# Antibody Fv edits against a ferredoxin family protein

The target is a ferredoxin family protein from Acidobacteriota.

Target sequence: MANPKIPREKVPWFPTVNYDACIHDRECINFCKNNVFDWNEALDVPEVVNPYNCVLGCDACKQICPSEAISFPSREELRAVVRRLSMEHREAGAEDTARP

Starting Fv: VH: QVQLTESGPGLVAPSQSLSITCTVSGFSLTKYLVHWVRQPPGKGLEWLVVIRRGGKADYNSALKSRLSISKDNSKSQVFLKMNSLQTDDTAMYYCARKSSLDYWGQGTTLTVSS VL: DIELTQSPATLSVTPGDSVSLSCRASQSVRRSLHWYQQKSHESPRLLIKYASELASGIPSRFSGSGSGTDFTLSINSVETEDFGMYFCQQHFGYRTTFGGGTKLEIK

A model of the two together, with the target as the first chain:
């Protein structure tokens, strides 16, 4: 999971909010120390504004949400994506050293 | 400009049903929760029901068997029905929006009397 | 359901006094506690949201504090327009509840 050469923004690990299930308690915003969420005052809901601030594999905001409104991809999906991107990164590095 | 306006029958006999309407403007019912809250004369506020943006409802547990709520997003209207009215259902009935109830209607009075 | 207990039931004061109103929840509502003012013959007005955030247009003499189960609404230097009923409301879940209210009246 921790290949330091894979850009964080290529790994789609971040929360998704079900706005119909949300109870508007702001606990996700208050809990997350990585500023993944911001509050939309007009709609009275959390928005995922910094998805790539979410720590890979972290789903703690899902645990704290009392209405279970937050979901993440599975950890199996995360491992598969990281494995695939790690292989693509090695192939790209090989191409950079090849003569055209 | 956000506005909510309640309308209802005013006077209803015991055992009948209440139907009241909240008409909203300045916001969309597809994006905001709407609550009904009542206040008997000289008494406190009693929450009745919320209808969510997607149309699901959550009811005051003590009144759930007598209440139903629905809405028409295109007409900007929320409808409350209460069955088996008794004299102690006499109250001012308000609609209000959001979880923090930032805007309230002026209320509509219901009197339940024979 | 979560019960909210407000105390005192009635609070008699002179304009200029500072007062505190209590709201206690039967279980934690975290910060999902709001305060309302209701004057005679008027609809309730939101004063404080999420325990301590002043609602739009509300004078700074009002403030809120607390989390979990114990909450306080404070009015610094009560003005004549402040007399009326005060209610707390929790929304920790879809089924919200109100406290029984505190009447703030002139002494």
């Amino acid at each position: 999971m921790a290949n330091p050469k894979i850009p964080r923004e290529k790994v789609p690990w971040f929360p998704t909010v079900n706005y119909d299930a949300c109870i508007h308690d702001r606990e996700c915003i208050n809990f997350c120390k990585n500023n993944v969420f911001d509050w939309n005052e007009a709609l009275d809901v959390p928005e995922v504004v910094n998805p790539y601030n979410c720590v890979l594999g972290c789903d703690a905001c899902k645990q704290i949400c009392p209405s279970e409104a937050i979901s993440f991809p599975s950890r199996e999906e995360l491992r598969a994506v990281v494995r695939r991107l790690s292989m693509e990164h090695r192939e790209a590095g090989a191409e950079d050293t090849a003569r055209p | 400009q956000v506005q909510l306006t309640e309308s209802g029958p005013g006077l209803v006999a015991p055992s009948q049903s209440l139907s009241i309407t909240c008409t909203v403007s300045g916001f969309s019912l597809t994006k905001y929760l709407v609550h009904w809250v009542r206040q008997p004369p000289g008494k406190g506020l009693e929450w009745l029901v919320v209808i969510r943006r997607g149309g699901k409802a959550d009811y005051n547990s003590a009144l759930k068997s007598r209440l139903s709520i629905s809405k028409d997003n295109s007409k900007s209207q929320v409808f409350l029905k209460m069955n088996s009215l008794q004299t102690d259902d006499t109250a001012m009935y308000y609609c209000a929006r959001k979880s923090s109830l930032d805007y309230w209607g002026q209320g509509t009075t219901l009197t339940v009397s024979s | 359901d979560i019960e909210l207990t407000q105390s005192p039931a009635t609070l008699s004061v002179t304009p200029g006094d500072s007062v505190s109103l209590s709201c206690r929840a039967s279980q934690s509502v975290r910060r999902s506690l709001h305060w309302y003012q209701q004057k005679s013959h008027e609809s309730p007005r939101l004063l404080i949201k999420y325990a301590s955030e002043l609602a739009s247009g509300i004078p700074s003499r009002f403030s809120g504090s607390g989390s979990g189960t114990d909450f306080t609404l404070s009015i610094n230097s009560v003005e004549t327009e402040d007399f009326g009923m005060y209610f707390c409301q929790q929304h920790f879940g879809y089924r919200t509840t109100f406290g029984g209210g505190t009447k703030l009246e002139i002494k």

All structures and binding outcomes described here come from computation rather than measurement.

## VH and VL around target Asp20 to Arg26

Step 1 is VH Leu33Trp/Gly54Lys (numbering is sequential along each chain), and predicted affinity is higher than for the starting design. In CDR-H1, Leu33 rests against target His24 alone, whereas the broad ring of Trp33 also covers Cys22 and Ile23. In CDR-H2, Lys54 packs against target Asp20, replacing the glycine's backbone hydrogen bond. VH Arg53 and Ser99 gain hydrogen bonds to target His24, while VL Arg30 loses its salt bridge to target Glu27. Wider packing plausibly helps, but this step cannot divide the credit. Both edits carry forward in the incumbent, the best design so far.

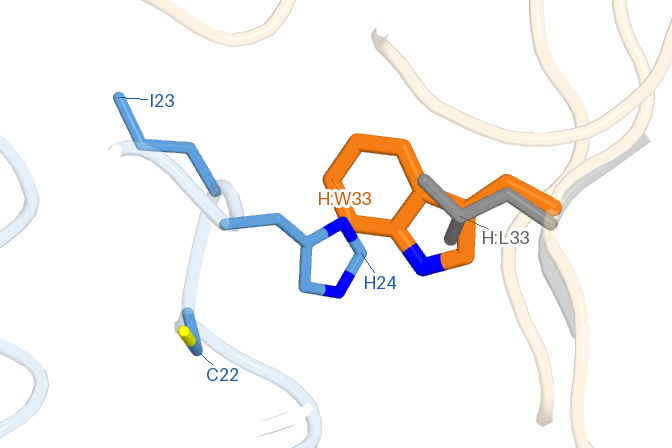
VH Leu33Trp beside target Cys22, Ile23 and His24, with the old side chain gray, the new one orange and target residues blue. Each close-up shows one of several predicted models, with close polar atoms joined by dashes; the text counts only contacts that most of the models share.

Step 2, VL Tyr50Ile in CDR-L2, ranks far lower than the incumbent. Tyr50 hydrogen-bonds to the backbone of target His24 and lies against Asp25 and Arg26. Isoleucine has neither a hydroxyl nor a flat ring, and the variant cannot be placed reliably on the target.

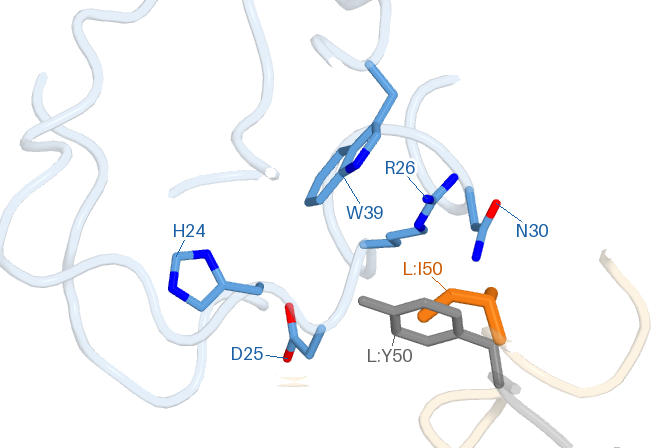
VL Tyr50Ile with target His24, Asp25, Arg26, Asn30 and Trp39.

With VL Tyr50Thr in step 3, computed binding goes down sharply. Again no dependable complex emerges. Threonine has a hydroxyl, but probably holds it too close to the main chain to reach the target as tyrosine does.

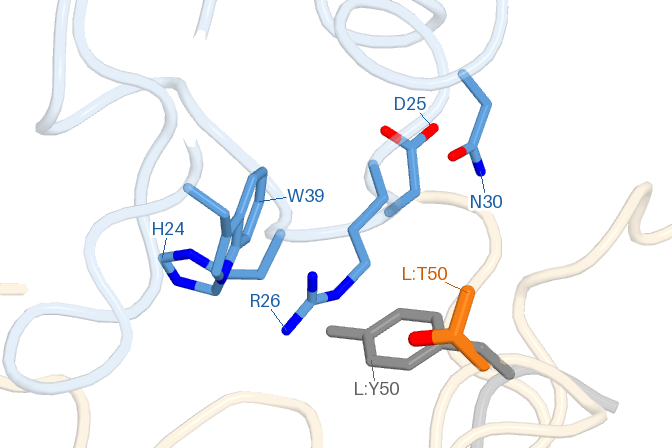
VL Tyr50Thr with target His24, Asp25, Arg26, Asn30 and Trp39.

Step 4, VH Arg52Tyr in CDR-H2, is predicted to be severely damaging. Arg52 hydrogen-bonds to the backbone of target Asp20, and its positive charge should suit that acidic neighborhood. A rigid, neutral ring may provide neither benefit, though the variant's placement is too uncertain to tell.

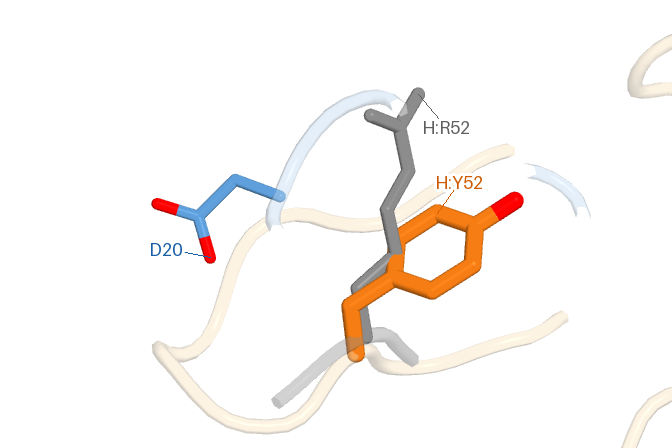
VH Arg52Tyr, laid onto the earlier design's pose, with target Asp20.

## The VL loops

In step 5, VL Tyr94His in CDR-L3 ranks lower. Tyr94 hydrogen-bonds to the backbone of target Ala21 and packs against Ala21, Ile23 and Ser67. Histidine keeps only the Ile23 contact, suggesting that its smaller ring cannot span the site. VH Arg53 also loses its hydrogen bonds to the target, and small gains elsewhere do not compensate.

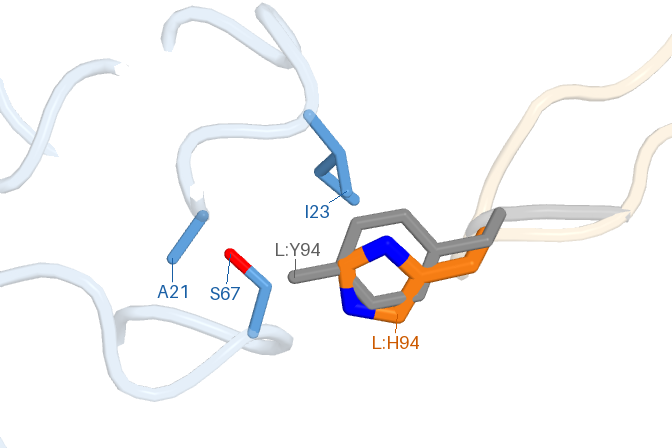
VL Tyr94His with target Ala21, Ile23 and Ser67.

Step 6 makes VL Tyr50Asn, and predicted affinity is much lower. No convincing binding arrangement is found. An amide can form hydrogen bonds, but presumably lacks the reach and surface that tyrosine offers target His24, Asp25 and Arg26.

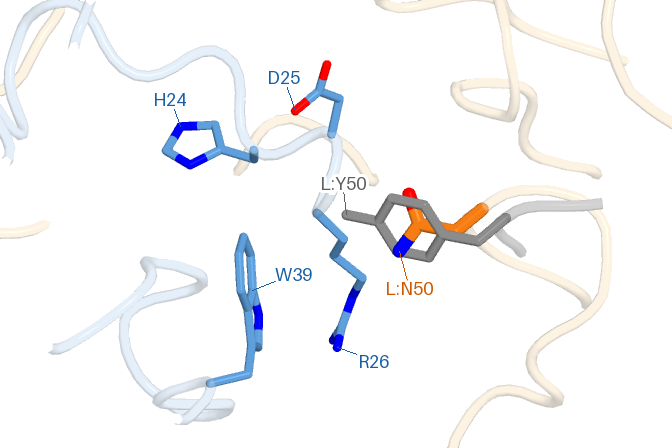
VL Tyr50Asn with target His24, Asp25, Arg26 and Trp39.

For VL Arg30Glu in CDR-L1, step 7, computed binding goes down steeply. Arg30 packs against target Glu27 and Ile64 and hydrogen-bonds to the Ile64 backbone. Glutamate cannot donate that bond and would bring negative charge near Glu27. Either could matter, but the variant has no trustworthy placement to inspect.

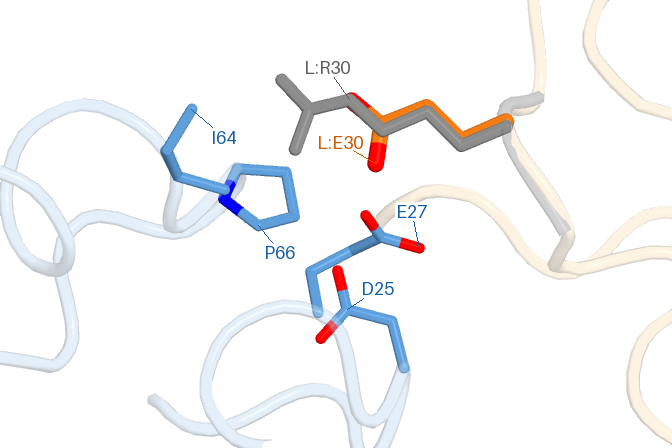
VL Arg30Glu, laid onto the earlier design's pose, with target Asp25, Glu27, Ile64 and Pro66.

## CDR-H3 and target Glu41 and Asp44

Step 8, VH Ser100Lys, is predicted to be advantageous. Ser100 makes no lasting contact, whereas the long, positive lysine forms a salt bridge with target Asp44. VL Lys49 also no longer sits close to the like-charged target Arg26. These changes appear to outweigh the loss of VH Arg53's hydrogen bonds to target Tyr19 and His24. The variant becomes the incumbent.

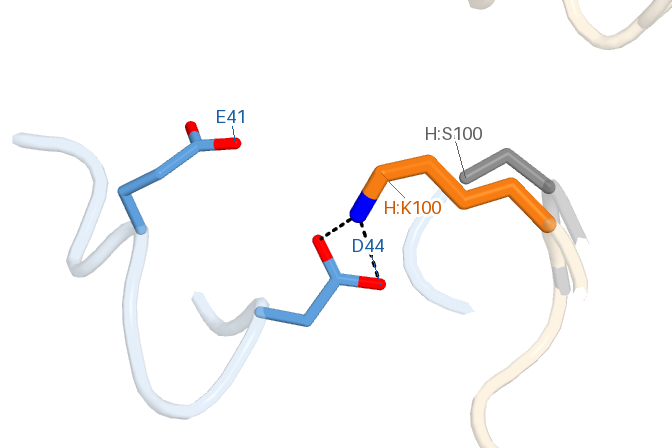
VH Ser100Lys with target Glu41 and Asp44.

VH Lys98Asn, in step 9, ranks much lower. Lys98 hydrogen-bonds to the backbone of target Glu41 and packs against Asp44, while asparagine only grazes His24 and Asp44. VL Lys49 loses its salt bridge to target Glu41 and is again near Arg26. This acidic patch seems to need both length and positive charge from the binder.

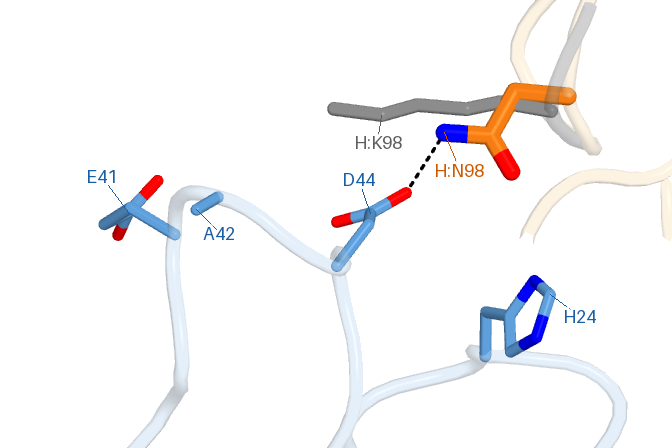
VH Lys98Asn with target His24, Glu41, Ala42 and Asp44.

## Target His24 and its surroundings

Step 10 combines VH Trp33Phe with VL Tyr50Glu, and predicted affinity is lower. Phe33 packs against target Asp20 and His24 but gives up Cys22 and Ile23. Glu50 merely brushes target His24, Asp25 and Arg26, forming no salt bridge with the arginine. VL His91 loses its hydrogen bond to the target His24 backbone, although VH Lys100 gains one. Either edit, or both, could be responsible.

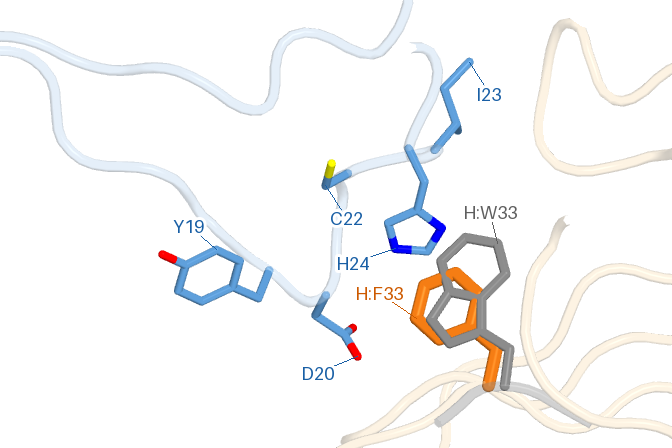
VH Trp33Phe with target Tyr19, Asp20, Cys22, Ile23 and His24.

In step 11, VH Trp33Leu, computed binding goes down. Leucine scarcely reaches target His24 and leaves Cys22 and Ile23 uncovered, and VH Ser99 loses its hydrogen bond to His24. VH Arg53 regains its hydrogen bonds without making up the difference. Because Lys54 stays, this reversal isolates position 33 and shows that tryptophan contributes in its own right, probably through its larger surface.

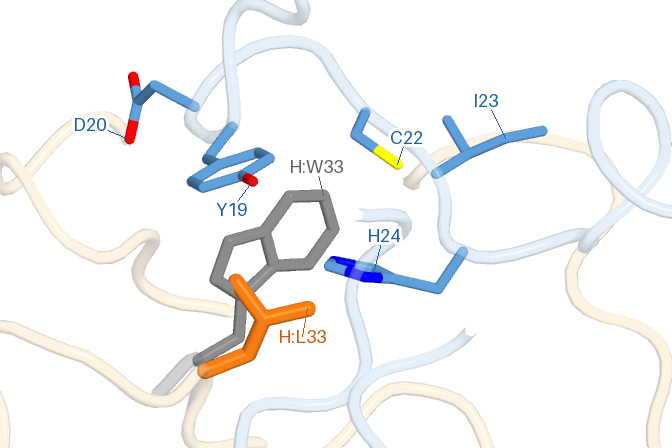
VH Trp33Leu with target Tyr19, Asp20, Cys22, Ile23 and His24.

Step 12, VL Arg30Lys/Ser32Arg, is predicted to be highly damaging. In the incumbent, Arg30 engages target Glu27 and Ile64, and Ser32 lightly touches Asp25. The variant yields no reliable complex despite adding positive charge near these acids. Lysine may not reproduce arginine's hydrogen bonding, or Arg32 may crowd the interface, and the two possibilities cannot be separated.

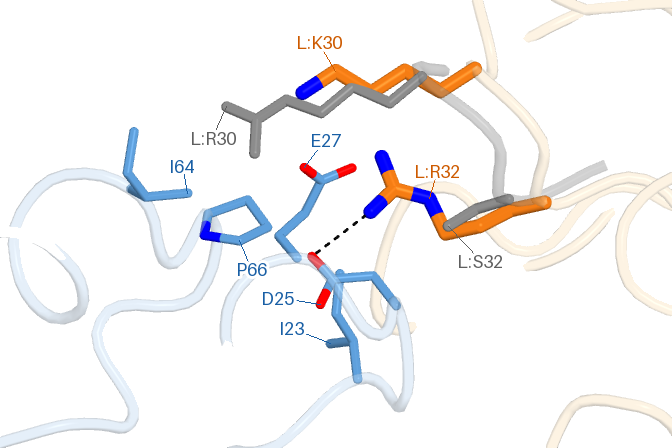
VL Arg30Lys/Ser32Arg with target Ile23, Asp25, Glu27, Ile64 and Pro66.

VL Tyr50Gly ranks lower in step 13. Glycine makes no sustained contact, VL Glu53 loses its salt bridge to target Arg26, and VL His91 loses its bond to the target His24 backbone. Tyrosine may therefore support neighboring contacts as well as making its own. VH Lys98 and Lys100 pick up hydrogen bonds to the target backbone, but the contacts do not clearly explain why glycine costs less than isoleucine, threonine or asparagine.

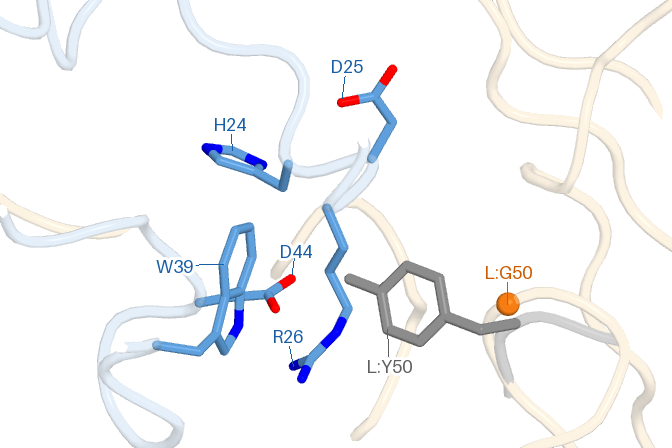
VL Tyr50Gly with target His24, Asp25, Arg26, Trp39 and Asp44.

## CDR-H1 and target Leu43

With VH Tyr32Leu in step 14, computed binding goes up. Tyr32 packs against target Ala42 and Leu43 and hydrogen-bonds to the Ala42 backbone, while leucine keeps only the hydrophobic contact with Leu43. The benefit seems to arise nearby: VH Arg53 gains a hydrogen bond to the target Leu43 backbone, and VH Lys98 and Lys100 replace VL Lys49 in salt bridges with target Glu41. A smaller side chain may let these loops settle more favorably. The edit joins the incumbent.

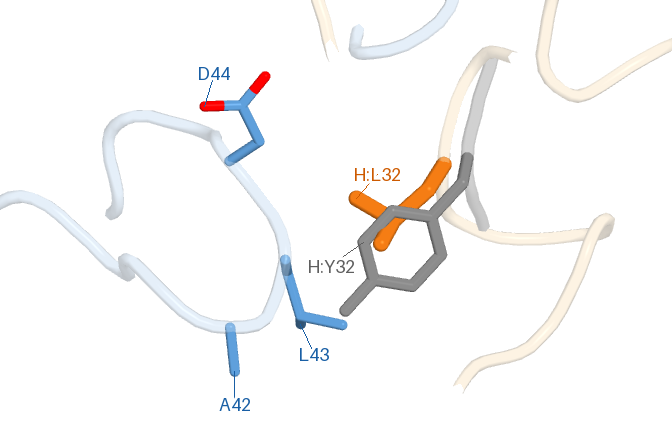
VH Tyr32Leu with target Ala42, Leu43 and Asp44.

Step 15, VH Leu32Val, is predicted to be tolerated, ranking about level with the incumbent. Valine only skims target Ala42 and Leu43. VH Arg53 loses its bond to the Leu43 backbone, while the backbone of VH Ser99 gains one to target Asp44. Close packing at position 32 thus seems dispensable. With no clear gain, Leu32 stays.

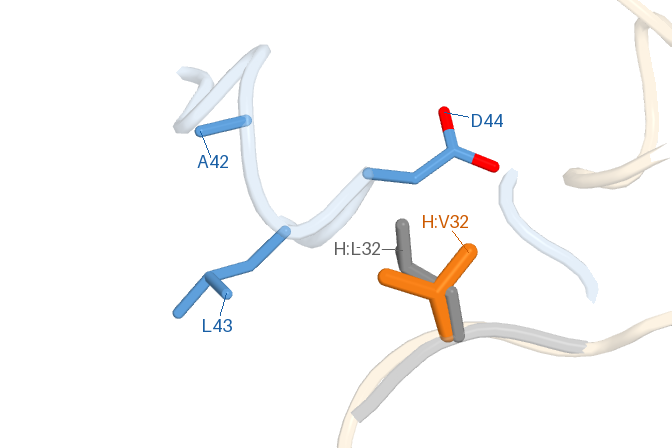
VH Leu32Val with target Ala42, Leu43 and Asp44.

## The interface as a whole

The best design carries VH Tyr32Leu/Leu33Trp/Gly54Lys/Ser100Lys with VL unchanged. It ranks far higher than the starting design, and its interface is predicted with confidence.

Final Fv: VH: QVQLTESGPGLVAPSQSLSITCTVSGFSLTKLWVHWVRQPPGKGLEWLVVIRRKGKADYNSALKSRLSISKDNSKSQVFLKMNSLQTDDTAMYYCARKSKLDYWGQGTTLTVSS VL: DIELTQSPATLSVTPGDSVSLSCRASQSVRRSLHWYQQKSHESPRLLIKYASELASGIPSRFSGSGSGTDFTLSINSVETEDFGMYFCQQHFGYRTTFGGGTKLEIK

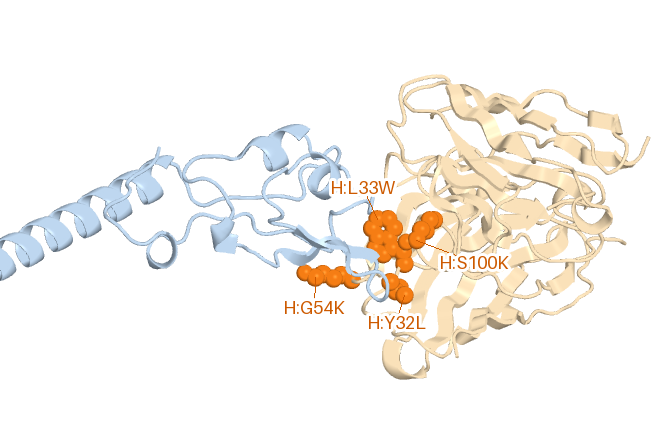
The whole final complex, with the target pale blue, the binder pale orange and side chains that differ from the start as orange spheres.

Along the target stretch from Asp20 to Arg26, the predictions favor large aromatic side chains and hydrogen bonds to the backbone. Tryptophan at VH 33 covers target Cys22 and His24, tyrosine at VL 50 spans His24 to Arg26, and tyrosine at VL 94 engages Ala21 and Ile23.

Around the target's acidic residues, they favor long, positive side chains: lysines at VH 98 and 100 for Glu41 and Asp44, arginine at VH 52 for the Asp20 backbone, and arginine at VL 30 for Glu27 and the Ile64 backbone. VH Lys54 lies against target Asp20, but its contribution is never isolated. Opposite target Leu43, leucine or valine at VH 32 is preferred to tyrosine.

The predictions argue against shrinking the aromatics at VH 33, VL 50 and VL 94, and against neutral or acidic replacements for VH Arg52, VH Lys98 and VL Arg30. Extra positive charge is no guarantee either, as VL Arg30Lys/Ser32Arg shows, so its placement appears to matter as much as its sign.